A binder for this site on a BLUF domain-containing protein from Alphaproteobacteria faces a mixed chemical problem. The surface combines β-strands, helices and loops, with nonpolar side chains lying close to charged ones. Covering the nonpolar parts is favorable, but any polar group stripped of water along the way needs a new partner.

The target sequence is: MSLNYLVYVSQAAHDLSEAALADILRASQRYNAARDITGALLFVEGRDGRRGAFMQLLEGDDQELERLRARIFDDPRHHTKVVLDRGPLTQRNFADWSMAFRAVTPPDLAGHPEFADLADPGFMERCQQQGAPGAVAFLCEFWDAAPL

The starting design, a helical minibinder of 71 residues, is: MKEIILEALKEFKKKYGKNSEVLDYFIEQFEEIEKEDDEDKYKFLTKILIVFLSKNGVDKKFIEEIKKELQ

Co-folded model of the target and the binder:
């Protein structure tokens, strides 16, 4: 097994329901568990008629991650899908989670301005200062620090 | 205007080699948006591109030109 990671973002379908989101989570947890894939999914709720956004980190075997990426990118429940980073991983960040999940609103992101505005150049600078891939480090810190 | 970003991405793909796979994902999405003429998707994708290019040390002048597409 060649442990790797993959980070992507996407724009949620305009009318994504809570039920559809729950279905996404259940399918992901089952699929990932069967293939020794772990990770975290962050969903940012849209406001004022805007679509929400997904950011997801996946950890596992490189070939299994590519198969999952292709499956995810064929899913019509989200659009505008872009892989932001991928590469080798020394140790899993979410080893106990087939898919950790957090849904947030913009106020919940007040302590994490990097995630609230992906177009902010300061986000990338802070990620570089941490010495690890920025999205990976951000997801791990946000998950550990944020109360549920 | 959208075609300008697409042409620049293809030129960056030739120049930056190492990140060409990730740039392919951006190119695919900008091509799909061009077919759909969806301004909301275009602005979302452009914001994500700016973040990606900044992370990868792309020339600041080029990033500033891309930012004009959000105005």
């Amino acid at each position: 097994m060649s442990l790797n990671y993959l980070v992507y973002v996407s724009q949620a379908a305009h009318d994504l329901s809570e039920a559809a989101l729950a279905d996404i989570l259940r399918a992901s947890q089952r699929y990932n568990a069967a293939r020794d894939i772990t990770g975290a999914l962050l969903f940012v709720e849209g406001r004022d008629g805007r679509r929400g956004a997904f950011m997801q980190l996946l950890e596992g075997d490189d070939q299994e991650l590519e198969r999952l990426r292709a499956r995810i990118f064929d899913d019509p429940r989200h659009h505008t899908k872009v892989v932001l980073d991928r590469g080798p991983l020394t140790q899993r960040n979410f080893a106990d989670w087939s898919m950790a999940f957090r849904a947030v609103t913009p106020p919940d992101l007040a302590g994490h301005p990097e995630f609230a505005d992906l177009a902010d150049p300061g986000f990338m600078e802070r990620c570089q200062q941490q010495g690890a891939p920025g999205a990976v480090a951000f997801l791990c810190e946000f998950w550990d620090a944020a109360p549920l | 205007m959208k075609e300008i970003i697409l042409e620049a991405l293809k030129e960056f793909k030739k120049k930056y080699g190492k990140n060409s796979e990730v740039l392919d994902y951006f190119i695919e999405q900008f091509e799909e948006i061009e077919k759909e003429d969806d301004e909301d998707k275009y602005k979302f994708l452009t914001k994500i591109l700016i973040v990606f290019l900044s992370k990868n040390g792309v020339d600041k002048k080029f990033i500033e030109e891309i930012k004009k597409e959000l105005q």

All structures and changes in binding described here are computed predictions, not laboratory measurements. Each round makes one or more replacements in the best design so far, called the reference, and is judged against it.

## Round 1: position 54

What does Ser54Thr do in the binder's third helix? It is expected to hurt, and the starting design remains the reference. Binder Ser54 has no steady contact with the target, yet with threonine the binder cannot be placed reliably. Threonine's branched side chain can sit awkwardly in a helix, but the contacts do not explain this result.

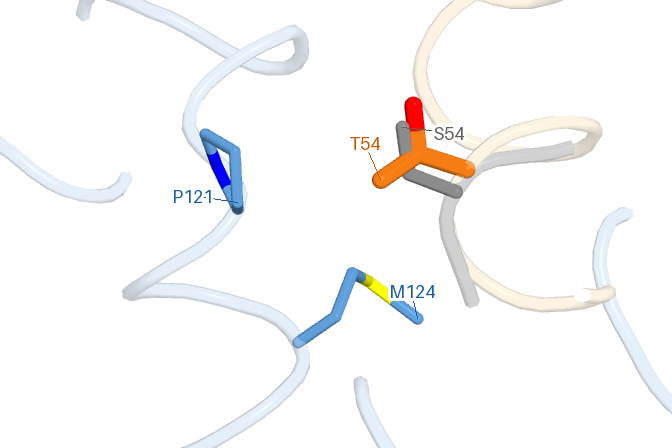
Ser54Thr near target Pro121 and Met124, with the old side chain in gray, the new one in orange and target residues in blue. The close-ups each come from a single predicted structure, whose polar contacts are dashed; some don't hold up in repeat predictions, and the text doesn't count them.

## Round 2: positions 26 and 41

How does Phe26Leu + Lys41Pro fare? The pair underperforms in silico and is dropped. In the reference, Phe26 on the second helix rests against target Val82, and Lys41 on the third against target His79. The variant has no dependable binding geometry. Leucine offers less surface and proline disrupts helical hydrogen bonding, so either could be responsible.

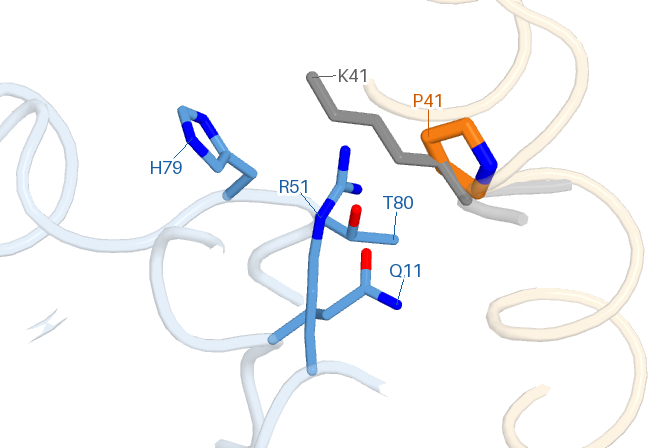
Lys41Pro overlaid on the earlier pose, with target Gln11, Arg51, His79 and Thr80.

## Round 3: positions 25 and 44

What follows when Tyr25Val + Phe44Gly replaces two aromatic residues? The variant is expected to be a weaker binder, so the reference stands. Binder Tyr25 lies against target Phe73, Val82 and Val83, while binder Phe44 covers target Ser10, Gln11 and Thr80. Without the rings, no convincing complex emerges. Lost packing is a likely cause, and glycine may also loosen the third helix.

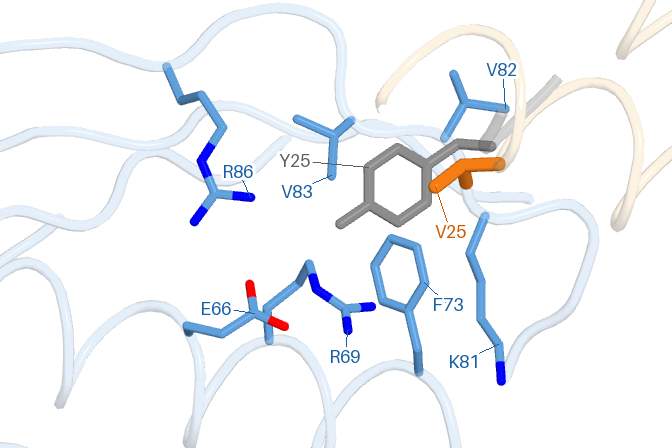
Tyr25Val overlaid on the earlier pose, among target residues including Arg69, Phe73, Val82 and Val83.

## Round 4: positions 9 and 51

How does Leu9Ala + Val51Phe compare with the reference? It outperforms it in silico and becomes the new reference. Position 9, in the binder's first helix, makes no lasting target contact before or after. On the third helix, Val51 touches target Phe123 and Met124, whereas Phe51 meets target Met55, Phe138 and Glu141 in a shifted pose.

Binder Tyr25 gains a hydrogen bond to the backbone of target Lys81, and binder Lys41 and Phe44 reach target Thr80 and Val9, respectively. Binder Lys55 loses its salt bridge to target Asp85. The large ring plausibly suits its mostly nonpolar surroundings, although neither replacement is tested alone.

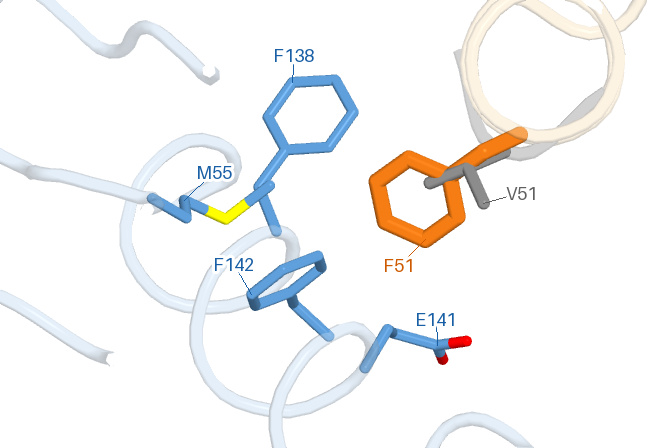
Val51Phe with the old binder overlaid on the new pose, beside target Met55, Phe138, Glu141 and Phe142.

## Round 5: position 55

What is the effect of Lys55Gln, one turn further along the third helix? It is expected to hurt greatly and is not kept. In the shifted pose, binder Lys55 lies along target Phe138 and forms a salt bridge with target Glu141. Glutamine is shorter and neutral, and the variant's placement becomes uncertain, which suggests that the charge pair matters.

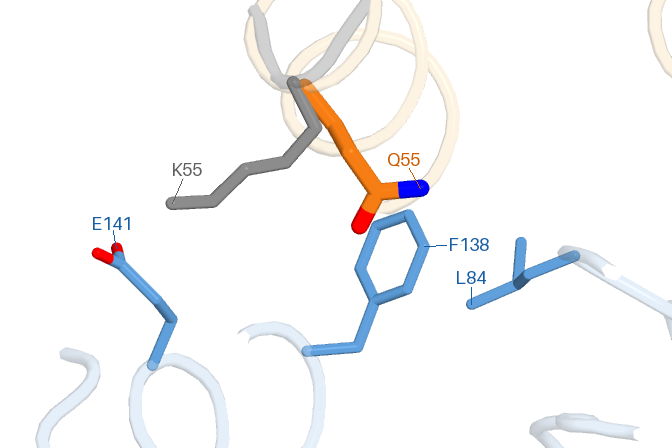
Lys55Gln overlaid on the earlier pose, with target Leu84, Phe138 and Glu141.

## Round 6: position 22

What happens with Val22Ser in the second helix? This design is expected to be a much stronger binder and takes over as the reference. Valine only presses against target Leu84. Serine keeps that contact and adds hydrogen bonds to the backbone of target Val83 and Leu84, probably satisfying polar groups on the strand that valine cannot.

Nearby, binder Glu21 gains a salt bridge with target Arg86, while binder Tyr25 meets target Phe73 and switches its hydrogen bond from target Lys81 to Arg69. Binder Lys41 and Lys47 lose touch with target Thr80 and Leu148, respectively.

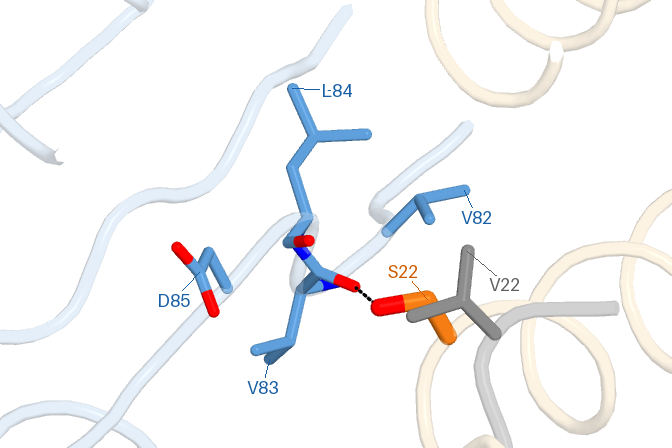
Val22Ser beside target Val82, Val83, Leu84 and Asp85.

## Round 7: positions 28 and 29

Does Glu28Lys + Gln29Glu, which rearranges charge on the second helix, change the prediction? Hardly: it performs about equally in silico, and the reference is retained. Binder position 28 has no stable target partner in either form. Glu29 still touches target Thr80 but lacks glutamine's hydrogen bond to the backbone of target Lys81, so that bond appears dispensable in this combination.

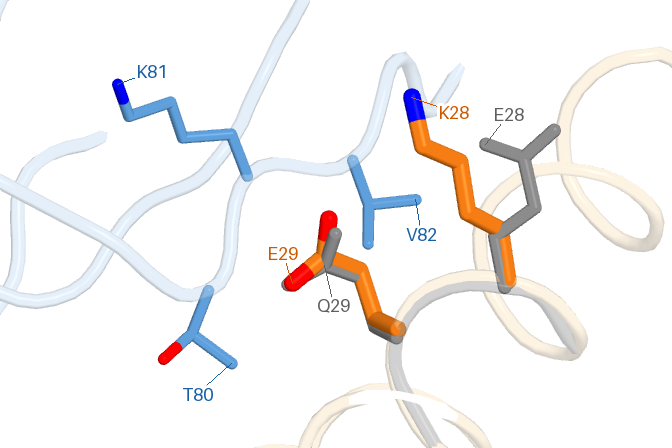
Glu28Lys + Gln29Glu with target Thr80, Lys81 and Val82.

## Round 8: position 25

How does exchanging one ring for another, Tyr25His, turn out? It underperforms by a wide margin in silico and is discarded. Binder Tyr25 hydrogen-bonds to target Arg69 and covers target Phe73, Val82 and Val83, whereas histidine holds no steady contact. It is probably too small and polar for this patch. Elsewhere, binder Phe51 leaves target Phe138, although binder Asp40 gains a hydrogen bond to target Gln11.

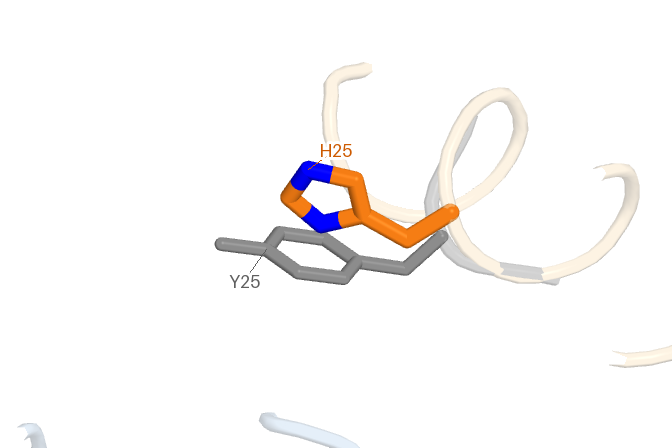
Tyr25His with the old binder overlaid on the new pose and no target residue near enough to draw.

## Round 9: position 47

What comes of Lys47Gln in the third helix? Predicted binding is essentially unchanged, and the reference keeps its lysine. That lysine hydrogen-bonds to the backbone of target Pro147, while glutamine only grazes target Arg50, Pro147 and Leu148. A bond to the end of the target chain, which may be mobile, seems to contribute little.

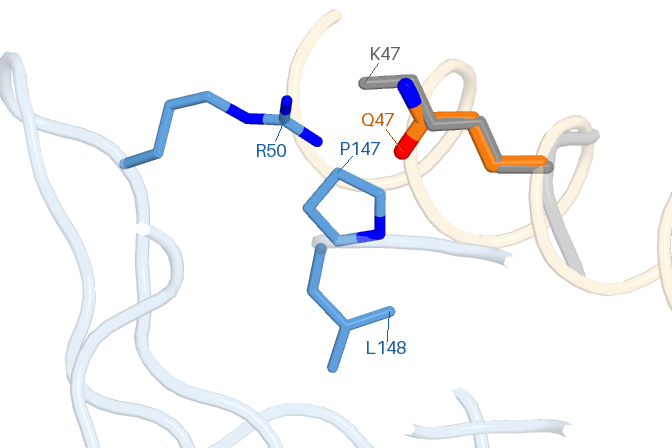
Lys47Gln near target Arg50, Pro147 and Leu148.

## Round 10: positions 40 and 41

How does the design respond to Asp40Pro + Lys41Glu, early in the third helix? It is expected to become a far weaker binder, so neither replacement is kept. Binder Asp40 leans on target Arg50 and holds target Arg51 through a salt bridge and a hydrogen bond to its backbone. Binder Lys41 touches target His79. The variant finds no reliable pose, perhaps because proline cannot reproduce aspartate's polar bonds, though the neighboring charge reversal may contribute.

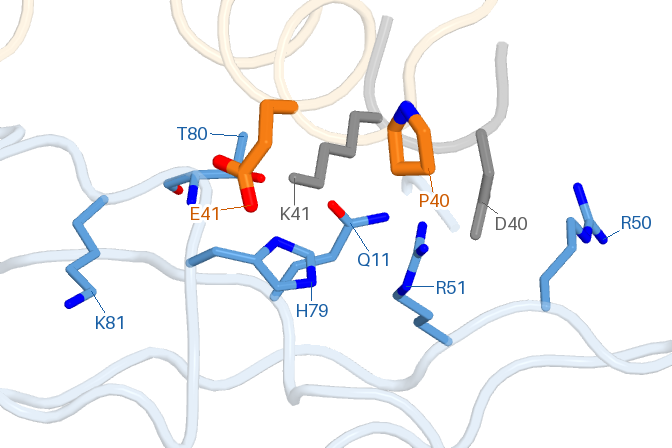
Asp40Pro + Lys41Glu overlaid on the earlier pose, with target residues including Gln11, Arg50, Arg51 and His79.

## Round 11: positions 38 and 40

Is Asp38Tyr + Asp40Gln expected to help or hurt? It is expected to hurt severely, leaving the reference as it is. Both binder aspartates, one in a loop and one in the third helix, form salt bridges with target Arg51. With neutral residues there, the binder's position is unresolved. The arginine likely needs an acidic partner, but the two aspartates' shares cannot be separated.

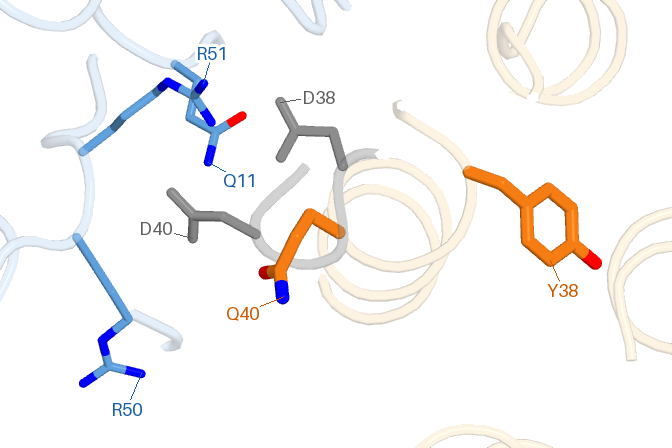
Asp38Tyr + Asp40Gln overlaid on the earlier pose, with target Gln11, Arg50 and Arg51.

## Round 12: position 29

What does Gln29Arg bring to the second helix? It comes out about level in silico and is not adopted. Like glutamine, arginine touches target Thr80 and hydrogen-bonds to the backbone of target Lys81. It adds packing against that lysine, while binder Tyr25 loses its bond to target Arg69. Together with round 7, this suggests that position 29 accepts long polar side chains of either charge.

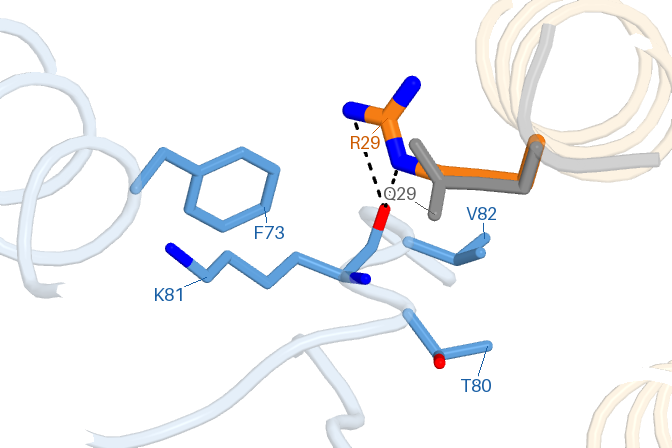
Gln29Arg beside target Phe73, Thr80, Lys81 and Val82.

## Round 13: positions 21 and 22

Where does Glu21Pro + Ser22Thr leave the design? It underperforms the reference heavily in silico and is set aside. Binder Glu21 pairs with target Arg86, and binder Ser22 bonds to the backbone of target Val83 and Leu84. The variant yields no trustworthy complex. Proline removes the charge, and threonine's extra methyl group may crowd the strand even though the hydroxyl survives.

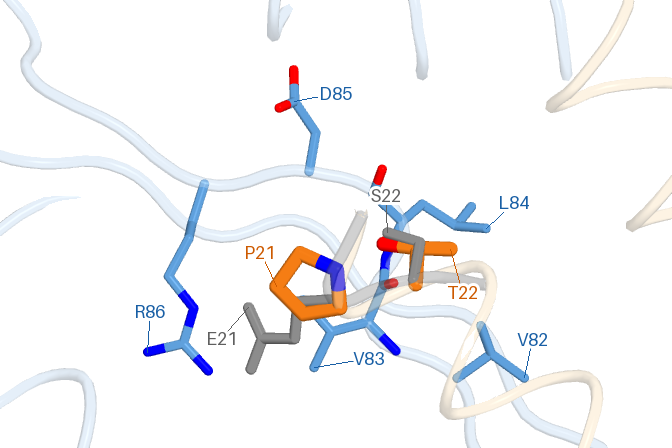
Glu21Pro + Ser22Thr overlaid on the earlier pose, along target Val82 through Arg86.

## Round 14: position 41

What does Lys41His do as a single replacement? Much weaker binding is expected, and lysine stays. Binder Lys41 rests against target His79, and with histidine the binder no longer docks convincingly. That contact alone hardly explains so large an effect. Lysine's reach or positive charge may matter, which would also fit the proline and glutamate variants.

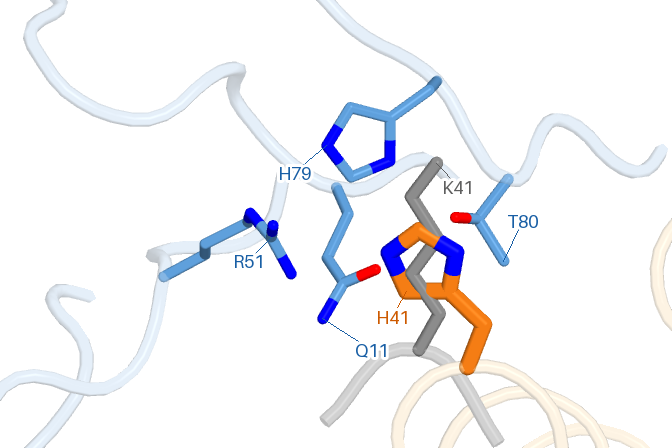
Lys41His overlaid on the earlier pose, with target Gln11, Arg51, His79 and Thr80.

## Round 15: positions 25 and 48

What results from Tyr25Trp + Ile48Met? The pair is expected to help and is carried forward as the reference. Binder Trp25 trades tyrosine's hydrogen bond to target Arg69 for packing against it, while still covering target Phe73, Val82 and Val83. On the third helix, Met48 touches target Val9 and Phe142, as isoleucine does.

Binder Asp40 also gains a backbone hydrogen bond to target Gln11, and binder Lys41 regains target Thr80. The broader ring or the more flexible methionine may improve the fit, but neither can take sole credit.

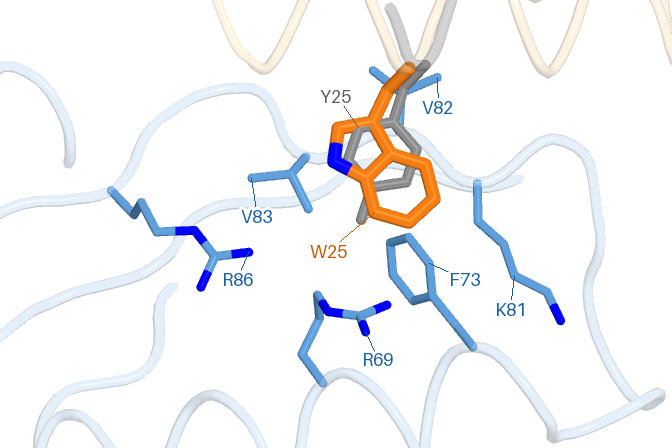
Tyr25Trp among target residues including Arg69, Phe73, Val82 and Val83.

## Round 16: position 45

How does Leu45Phe fare in the third helix? In silico it underperforms sharply, so leucine is retained. Binder Leu45 sits against target Thr80, and the phenylalanine variant has no well-defined placement. Binder Gln29, Lys41 and Phe44 already surround the same threonine, so there may be no room for another rigid ring.

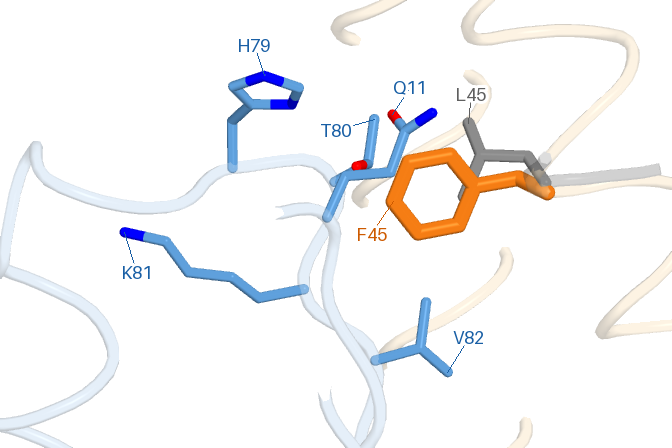
Leu45Phe overlaid on the earlier pose, with target Gln11 and His79 through Val82.

## Round 17: positions 21 and 44

What is predicted for Glu21Arg + Phe44Tyr? The variant is expected to be a much weaker binder and is dropped. In the reference, binder Glu21 pairs with target Arg86, and binder Phe44 nestles among target Val9, Ser10, Gln11, Ala53 and Thr80. No credible pose remains afterward. Charge repulsion or a poorly accommodated hydroxyl could each account for this.

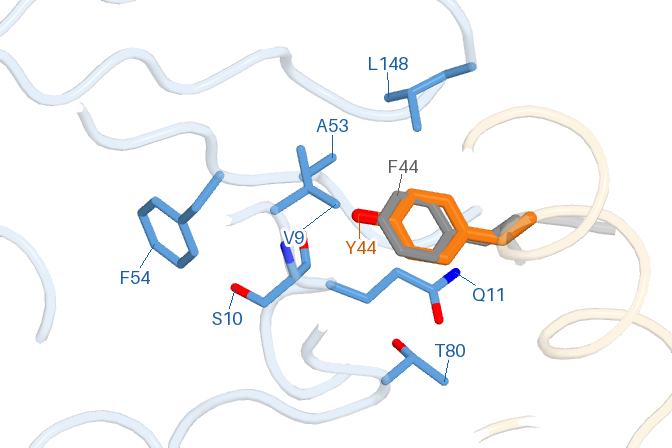
Phe44Tyr overlaid on the earlier pose, with target residues including Val9, Ser10, Gln11, Ala53 and Thr80.

## Round 18: position 21

And what about Glu21Arg alone? It is expected to hurt substantially, and the reference is unchanged. The salt bridge with target Arg86 gives way to two positive charges close together, and distant binder Asp40 loses contacts with target Gln11, Arg50 and the backbone of Arg51. This reversal could suffice to explain round 17, leaving the effect of Phe44Tyr unknown.

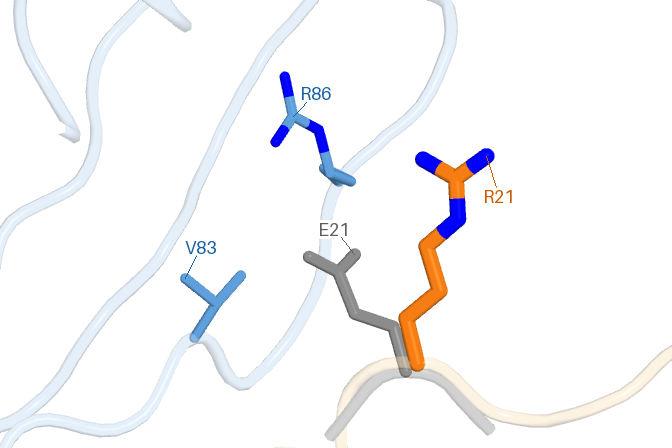
Glu21Arg beside target Val83 and Arg86.

## Round 19: positions 26 and 45

How does Phe26Met + Leu45Glu compare? It underperforms greatly in silico and is not taken up. Binder Phe26 covers target Val82 and Leu84, and binder Leu45 meets target Thr80, but the variant cannot be positioned with confidence. Burying glutamate's charge is a plausible cost, as is losing the flat ring at position 26.

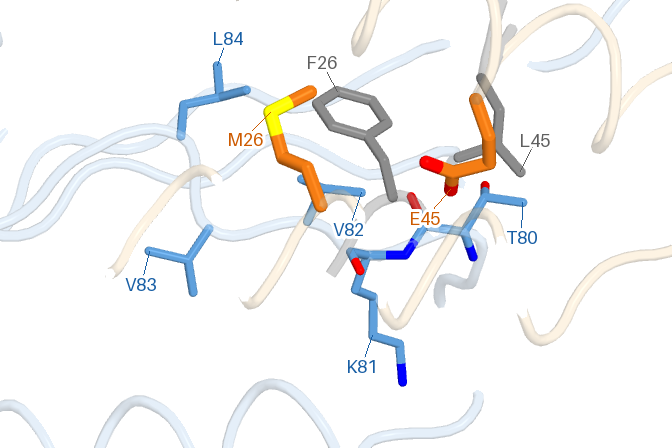
Phe26Met + Leu45Glu overlaid on the earlier pose, along target Thr80 through Leu84.

## What the predictions favor

The best design is that of round 15, which carries Leu9Ala + Val22Ser + Tyr25Trp + Ile48Met + Val51Phe and is expected to be a much stronger binder than the start.

Its sequence is: MKEIILEAAKEFKKKYGKNSESLDWFIEQFEEIEKEDDEDKYKFLTKMLIFFLSKNGVDKKFIEEIKKELQ

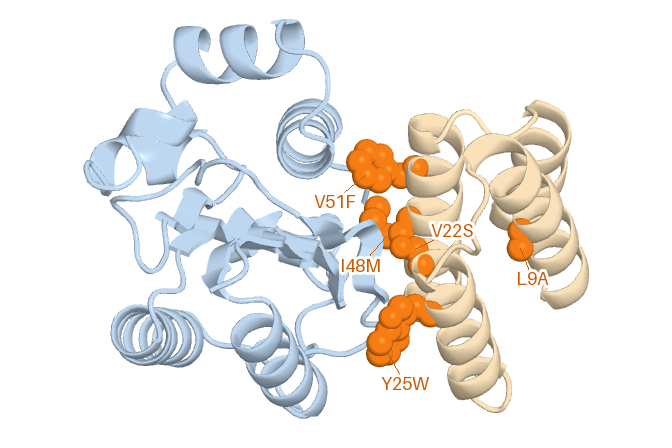
The final complex, with the target in pale blue, the binder in pale orange and side chains that differ from the start as orange spheres.

On the binder's second helix, the predictions favor a small hydrogen-bonding serine at 22 against the backbone of target Val83 and Leu84, with large aromatic rings at 25 and 26. On the third, they favor a nonpolar face of Phe44, Leu45, Met48 and Phe51, although support for most of these residues comes from paired replacements.

Around this packing, they favor matched charges: binder Glu21 for target Arg86, binder Asp38 and Asp40 for target Arg51, and binder Lys55 for target Glu141. Lysine is also preferred at binder position 41, while 29 and 47 tolerate the other polar residues tried. The changes to avoid are reversing or neutralizing the paired charges, shrinking the ring at 25, adding bulk at 45 or 54 and, less certainly, putting proline or glycine in the contacting helices.